# Reading side-chain changes in a minibinder against Unc45A

The target was Unc45A.

Target sequence: MQLSDSTYSAIRALCKQGDDLVKAGDLDAAKQNYIAALRLLPENHQEWEAATWIYVAIGDVHYRMKNYDKAFKCFFNAVQCPKGLGNPYIHLRLGQLYYEQENFEKAVDELTRAYMGAGIGIFLEDDPKYLEFLETNIEI

Starting binder sequence: MSEEDKFLNLKEQEEAFEEFLKENGVEDKEFIKFIREQLSKNGGIKIRKKTLLRIFKDWLKRL

Predicted structure:
Amino acid sequence: MQLSDSTYSAIRALCKQGDDLVKAGDLDAAKQNYIAALRLLPENHQEWEAATWIYVAIGDVHYRMKNYDKAFKCFFNAVQCPKGLGNPYIHLRLGQLYYEQENFEKAVDELTRAYMGAGIGIFLEDDPKYLEFLETNIEI
Amino acid sequence: MSEEDKFLNLKEQEEAFEEFLKENGVEDKEFIKFIREQLSKNGGIKIRKKTLLRIFKDWLKRL
């Protein structure tokens, strides 16, 4: 089932406003824009590709605020939405969050998935400890 | 050393996937295509067999 043109446009506008607010450093306002966008989706959010990217956006806000429990929930939802499974960025964040939970087995699995999909480059913009941890569990 | 702790090169990863398909009776073409695409992107890293099998099982469960 497709989103109506008006619903899709409203979601994109709210997400763009959220992105601009992130750039301005107003993370709480950004989050509210993304949540508003999410609420425009019909029932069964997991049927919509837009839900994937909205959950990633909310998850990143929480991640920057160091609200790791909430960030995890968002990325866990995102991975279950269309095109979420196999997305290297989503797996990278899940792996980092599992690491922070000290769930090292799942951290290895998720970080390995991220590396399989995107290589070393996706790790280089973040704290090097995650790549260093992964390198004890894969051979490059 | 345990077989499951062995680091697998790309060829061995593909062989492990074929064994996984046979042992689990997997015929889902979309799943098979997905995993083969992921392995092709591997970039030459070696992965522990047990880690790879957990990844296959998790993807099968979710696809």

Every structure and outcome here reflects a computed view of the interface, not a laboratory measurement.

## Tyrosine in place of Arg54

Relative to the starting design, which served as the first template, tyrosine in place of Arg54 was predicted to disfavor complex formation. Arg54, in the binder's third helix, had lain against the target's Glu105 and Asp109 and formed salt bridges with both. The variant could not be placed reliably, so the tyrosine's contacts were unknown. A neutral ring cannot supply that charge pairing, which probably accounted for the loss.

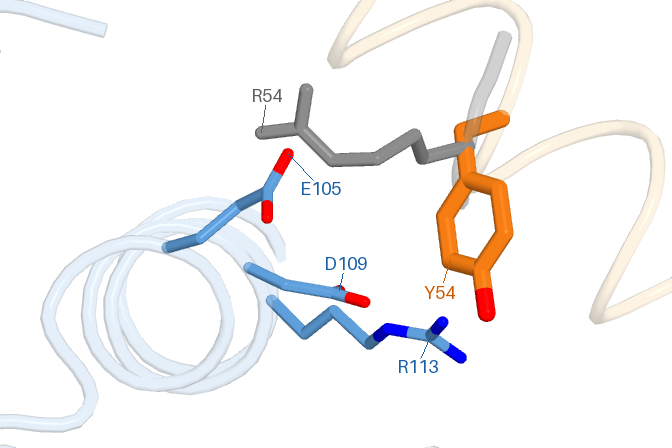
Tyrosine (orange) in place of the binder's Arg54 (gray), with the target's Glu105, Asp109 and Arg113 in blue. In every panel, a dashed line is a polar contact in that particular model; some don't hold up in repeat predictions, and the text doesn't count them.

## Arginine in place of Lys46

The variant with arginine in place of Lys46 was expected to be about as able to bind as the template. Either loop residue rested against the target's Glu139 and shared a backbone-to-backbone hydrogen bond with it, an interaction that needs no particular side chain. Arginine added a salt bridge to Glu139, and the binder's Ile55 gained contact with the target's Asp109, but these brought no evident benefit. Lys46 stayed.

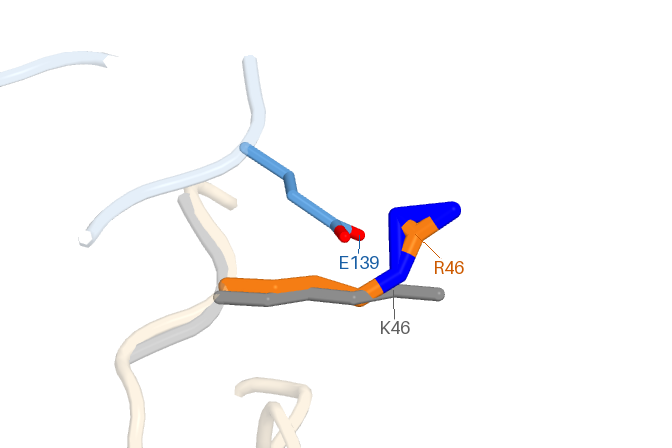
Arginine in place of Lys46, shown with the target's Glu139.

## Tyrosine in place of Phe34

With tyrosine in place of Phe34, binding was predicted to be poorer than the template's. Phe34, in the binder's second helix, had sat against Gly86 in a target loop. Glycine lets a ring approach the backbone closely, so an added hydroxyl may have lacked room or a polar partner. This remained conjecture, because the variant's position on the target was uncertain.

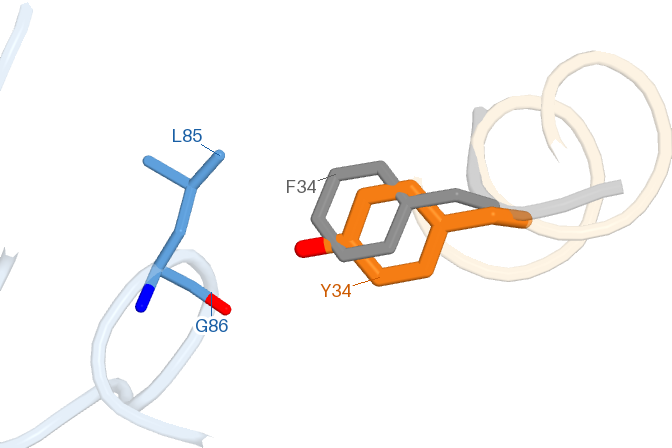
Tyrosine in place of Phe34, overlaid on the template's pose, with the target's Leu85 and Gly86.

## Glutamate in place of Arg62

Compared with the template, glutamate in place of Arg62 was computed to favor complex formation. In the binder's third helix, Arg62 had touched the target's Leu85 while holding a positive charge near the target's Arg113. Glutamate kept the Leu85 contact and formed a salt bridge with Arg113.

There were apparent costs. Glu62 lay near the target's acidic Glu110, while the binder's Asp58 lost its own bridge to Arg113 and came near the target's Asp109. Turning repulsion into attraction at position 62 seemingly outweighed these, and the variant became the template.

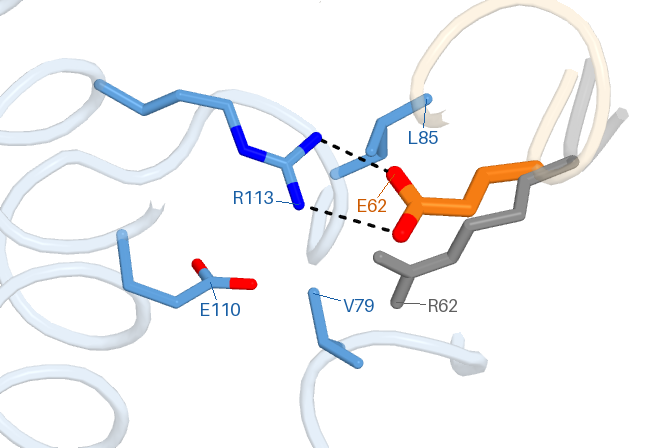
Glutamate in place of Arg62, with the target's Val79, Leu85, Glu110 and Arg113.

## Tyrosine in place of Glu62

Tyrosine in place of Glu62 was expected to leave the binder less able to bind than the new template. The ring still met the target's Leu85 but offered no salt bridge to its Arg113. The binder's Asp58 resumed that pairing, while its Arg48 and Ile55 lost their respective contacts with the target's Asn137 and Asp109. This suggested that an acid at position 62 did more than remove a repulsion, and Glu62 was kept.

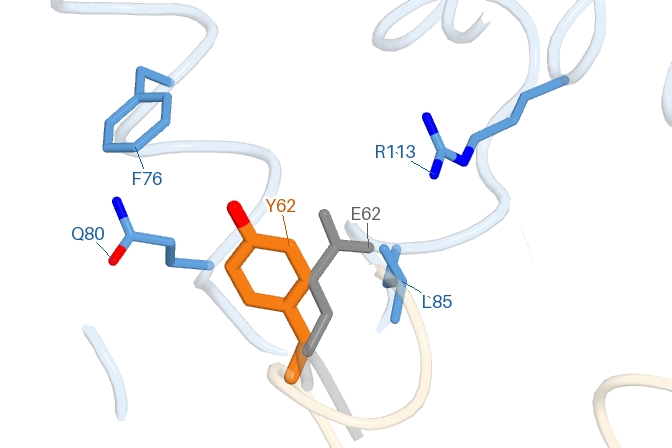
Tyrosine in place of Glu62, with the target's Phe76, Gln80, Leu85 and Arg113.

## Proline in place of Arg48

With proline in place of Arg48, predicted binding was comparable to the template's. The arginine, in a binder loop, had made a hydrogen bond to the target's Asn137, whereas proline nestled against Asn137 and neighboring Ile138. The new packing may have offset the lost bond, and the loop apparently tolerated proline's rigidity. The change was not carried forward.

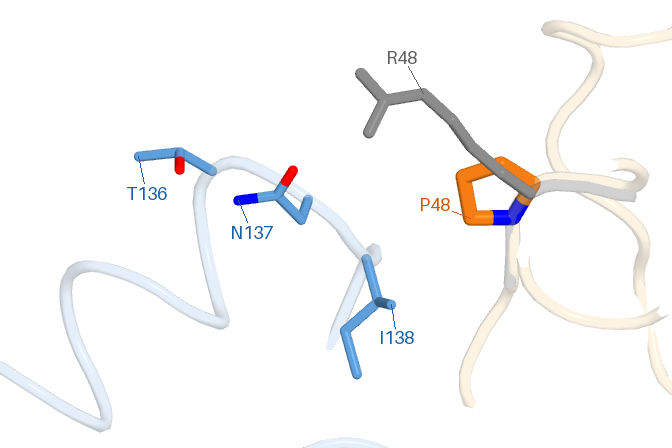
Proline in place of Arg48, with the target's Thr136, Asn137 and Ile138.

## Glutamine in place of Lys41

Relative to the template, glutamine in place of Lys41 left modelled complex formation essentially unaffected. From the binder's second helix, both side chains only grazed the target's Met116 and Gly117. Neither of those residues is charged, so lysine's charge probably had little to contribute there. The template retained Lys41.

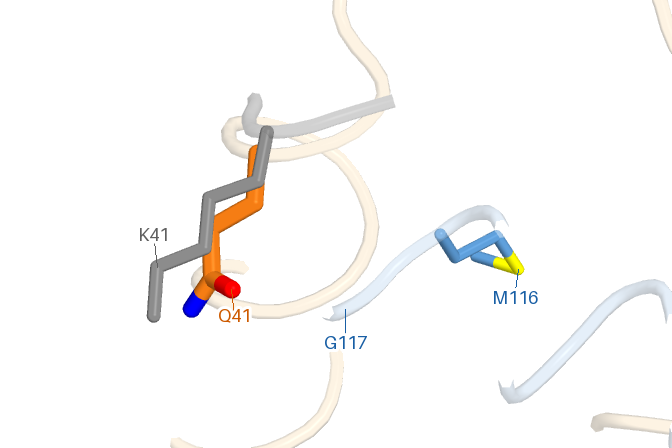
Glutamine in place of Lys41, with the target's Met116 and Gly117.

## Phenylalanine in place of Leu63

The variant with phenylalanine in place of Leu63 was predicted to be better able to bind than the template. At the binder's C-terminus, leucine had only brushed the target's Leu85 in this template, but phenylalanine settled against it. The larger ring plausibly covered nonpolar surface that leucine reached poorly. This variant, carrying Glu62 and Phe63, became the template.

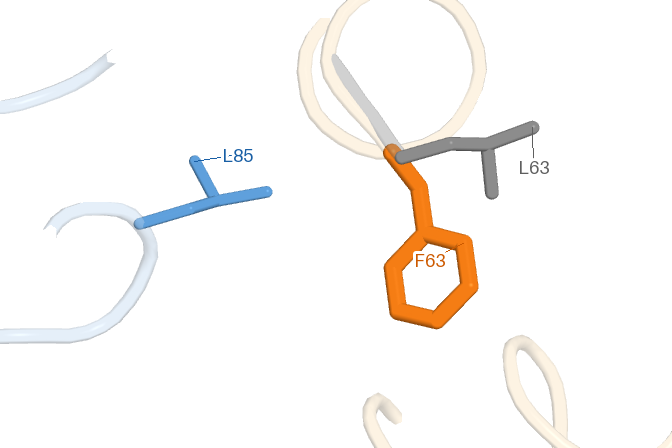
Phenylalanine in place of Leu63, with the target's Leu85.

## Histidine in place of Arg48

With histidine in place of Arg48, binding was expected to be poorer than the template's. Here the binder's loop arginine made only glancing contact with the target's Thr136 and Asn137, and histidine just reached Asn137. So small a difference did not explain the result, especially as proline had been tolerated. Arg48 remained.

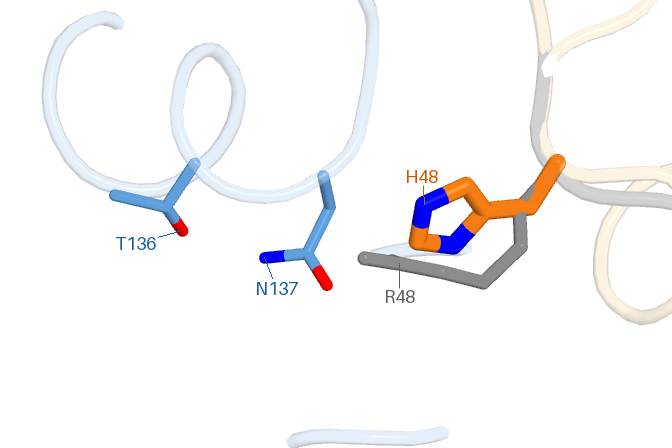
Histidine in place of Arg48, with the target's Thr136 and Asn137.

## Methionine in place of Trp59

Against the template, methionine in place of Trp59 was predicted to strongly disfavor complex formation. From the binder's third helix, tryptophan had spanned the target's Leu85, Arg113 and Met116, of which methionine reached only Arg113. The binder's Phe34, Asn42 and Arg54 also lost their packing against the target's Leu85, Met116 and Asp109, respectively. The broad indole ring appeared to support the surrounding interface in a way that a slim, flexible chain could not, and it was kept.

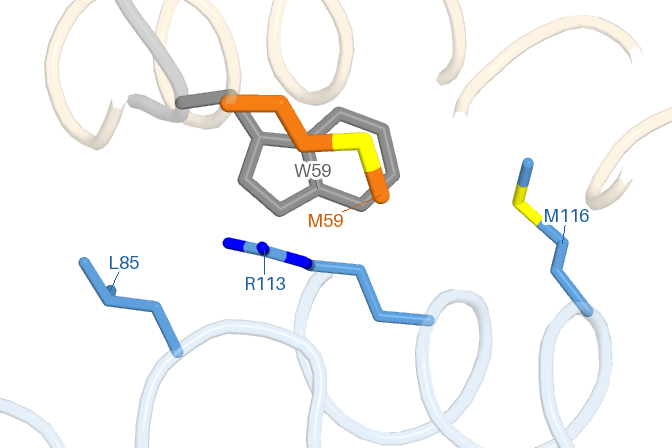
Methionine in place of Trp59, with the target's Leu85, Arg113 and Met116.

## Arginine in place of Ile47

Arginine in place of Ile47 was expected to leave the binder far less able to bind than the template. The loop isoleucine had fitted against the target's Thr112 and Met116. Arginine still touched Met116 and hydrogen-bonded to its backbone, but lost Thr112, and the binder shifted.

In the new pose, the binder's Phe7 left the target's Asn137, Ile138 and Glu139 for Ile140. The binder's Asp5 neared the like-charged Glu139, and its Lys41 bonded to the backbone of the target's Gly86. A long, charged side chain probably could not fit the compact site that isoleucine had filled.

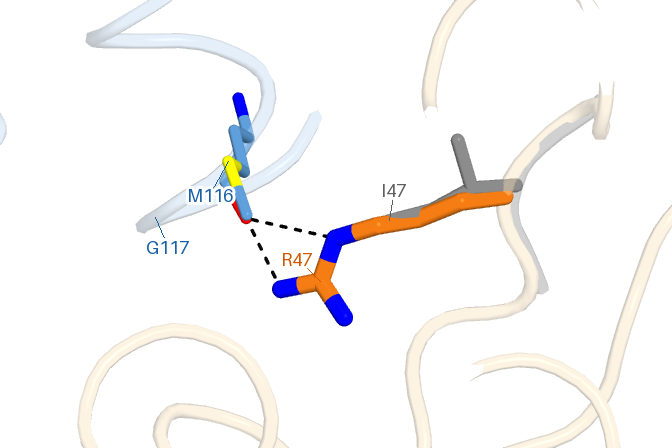
Arginine in place of Ile47, with the template overlaid on the new pose and the target's Met116 and Gly117 drawn.

## Leucine in place of Glu62

With leucine in place of Glu62, computed binding was far poorer than the template's. Leucine preserved this helix position's contact with the target's Leu85 and removed the negative charge near its Glu110, but gave up the salt bridge to its Arg113. As with tyrosine, nonpolar contact seemed no substitute for the charge pair.

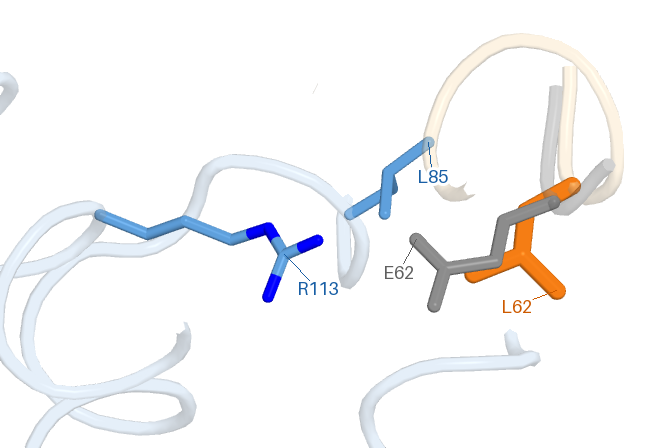
Leucine in place of Glu62, with the target's Leu85 and Arg113.

## Valine in place of Ile35

Relative to the template, valine in place of Ile35 was predicted to favor complex formation. Neither residue, in the binder's second helix, touched the target consistently, but the binder's Leu39, a turn away, gained contact with the target's Met116. Shortening the side chain may have let the helix settle differently, although the contacts did not establish how. Val35 joined Glu62 and Phe63 in the template.

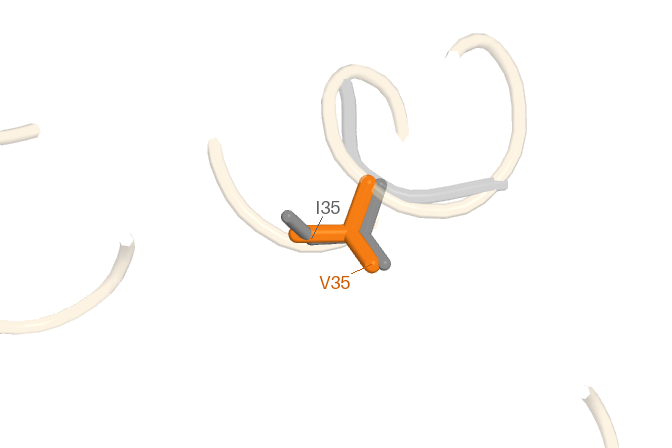
Valine in place of Ile35, with no target residue near enough to be drawn.

## Glycine in place of Phe7

The variant with glycine in place of Phe7 was expected to be much less able to bind than the template. From a loop near the binder's N-terminus, the ring had lain across the target's Asn137, Ile138 and Glu139. Glycine scarcely reached Glu139, and new packing between the binder's Arg48 and Asn137 did not compensate. Removing the side chain probably cost buried surface and may also have loosened the loop.

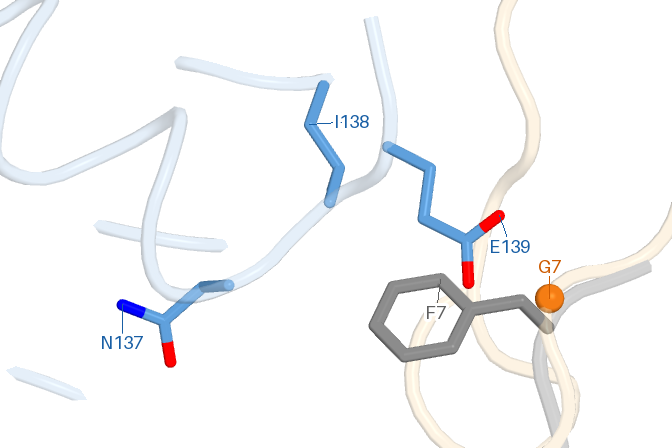
Glycine in place of Phe7, with the target's Asn137, Ile138 and Glu139.

## Tyrosine in place of Arg54, on the Val35 template

With tyrosine in place of Arg54, binding was again predicted to be poorer than the template's. This time the ring could be located, and it only skimmed the target's Glu105 and Asp109, where arginine had formed salt bridges. The binder's Leu39 and Lys46 also lost packing against the target's Met116 and Glu139, respectively. The agreement across templates supported the idea that this acidic patch preferred a positive partner.

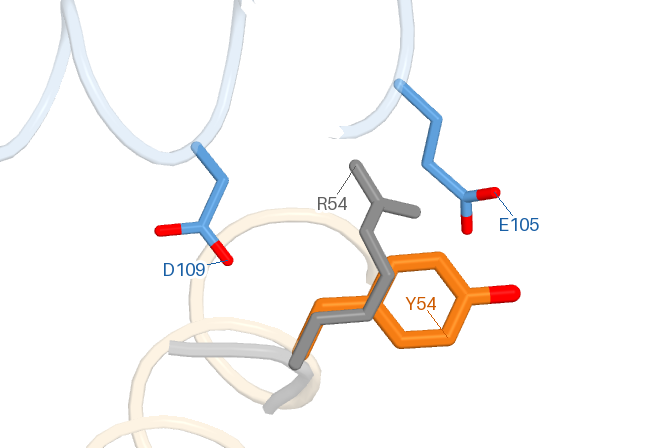
Tyrosine in place of Arg54, with the target's Glu105 and Asp109.

## Lysine in place of Phe7

Compared with the template, lysine in place of Phe7 was computed to disfavor complex formation. Lysine maintained contact with the target's Ile138 but not its Asn137 or Glu139, while the binder's Arg48 came to rest against Asn137. No salt bridge to Glu139 appeared, despite the opposite charges. Lysine's hydrocarbon stem may have replaced part of the ring's packing, which would fit a milder setback than glycine's.

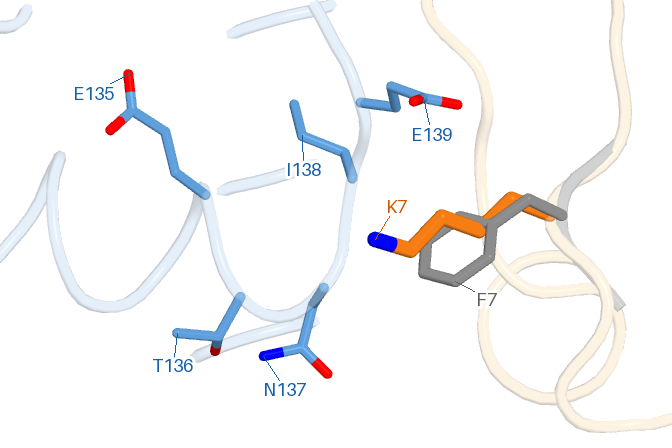
Lysine in place of Phe7, with the target's residues Glu135 through Glu139.

## Leucine in place of Glu62, on the Val35 template

Leucine in place of Glu62 was expected to leave the binder far less able to bind than this template too. Contact with the target's Leu85 survived, but the bridge from position 62 to the target's Arg113 vanished, and the binder's Leu39 parted from the target's Met116. The binder's Asp58 paired with Arg113 instead, yet, as in the tyrosine variant, it apparently could not stand in for Glu62.

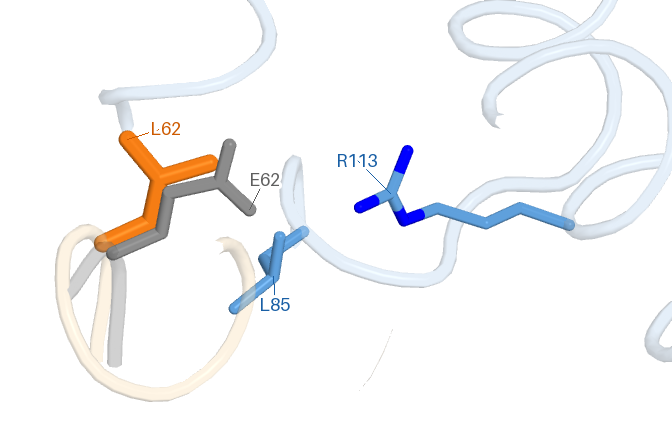
Leucine in place of Glu62 on the Val35 template, with the target's Leu85 and Arg113.

## What the predictions favored against Unc45A

The best design combined valine in place of Ile35, glutamate in place of Arg62 and phenylalanine in place of Leu63. Its predicted binding was far better than the starting design's, and its interface was modelled with confidence.

Final binder sequence: MSEEDKFLNLKEQEEAFEEFLKENGVEDKEFIKFVREQLSKNGGIKIRKKTLLRIFKDWLKEF

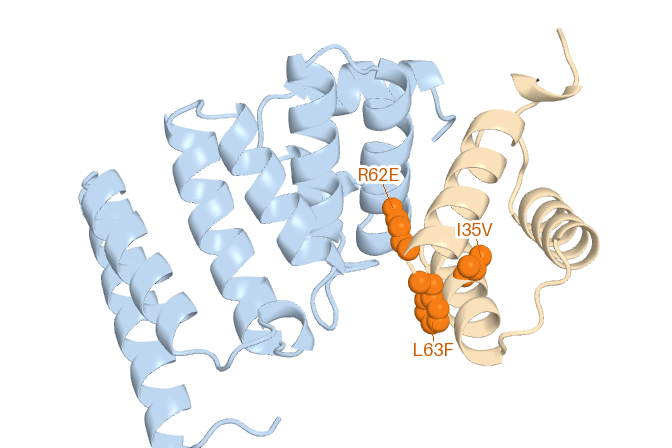
The whole final complex, with the target in pale blue, the binder in pale orange and the side chains that differ from the start as orange spheres.

The predictions favored well-fitted nonpolar side chains on the binder: broad Trp59 across the target's Leu85, Arg113 and Met116, compact Ile47 against its Thr112 and Met116, and aromatic Phe7 along its Asn137 to Glu139. Phenylalanines at binder positions 34 and 63 suited the target loop containing Leu85 and Gly86. Around this packing, the preferred charges complemented the target's, with Arg54 facing its Glu105 and Asp109, and Glu62 facing its Arg113. Away from direct contact, valine was favored over isoleucine at binder position 35.

The binder tolerated glutamine at 41, arginine at 46 and proline at 48, though not histidine at 48. The changes to avoid, by these predictions, were removing the rings at 7 or 59, putting a long, charged residue at 47, adding a hydroxyl at 34, and trading the charge at 54 or 62 for a neutral side chain.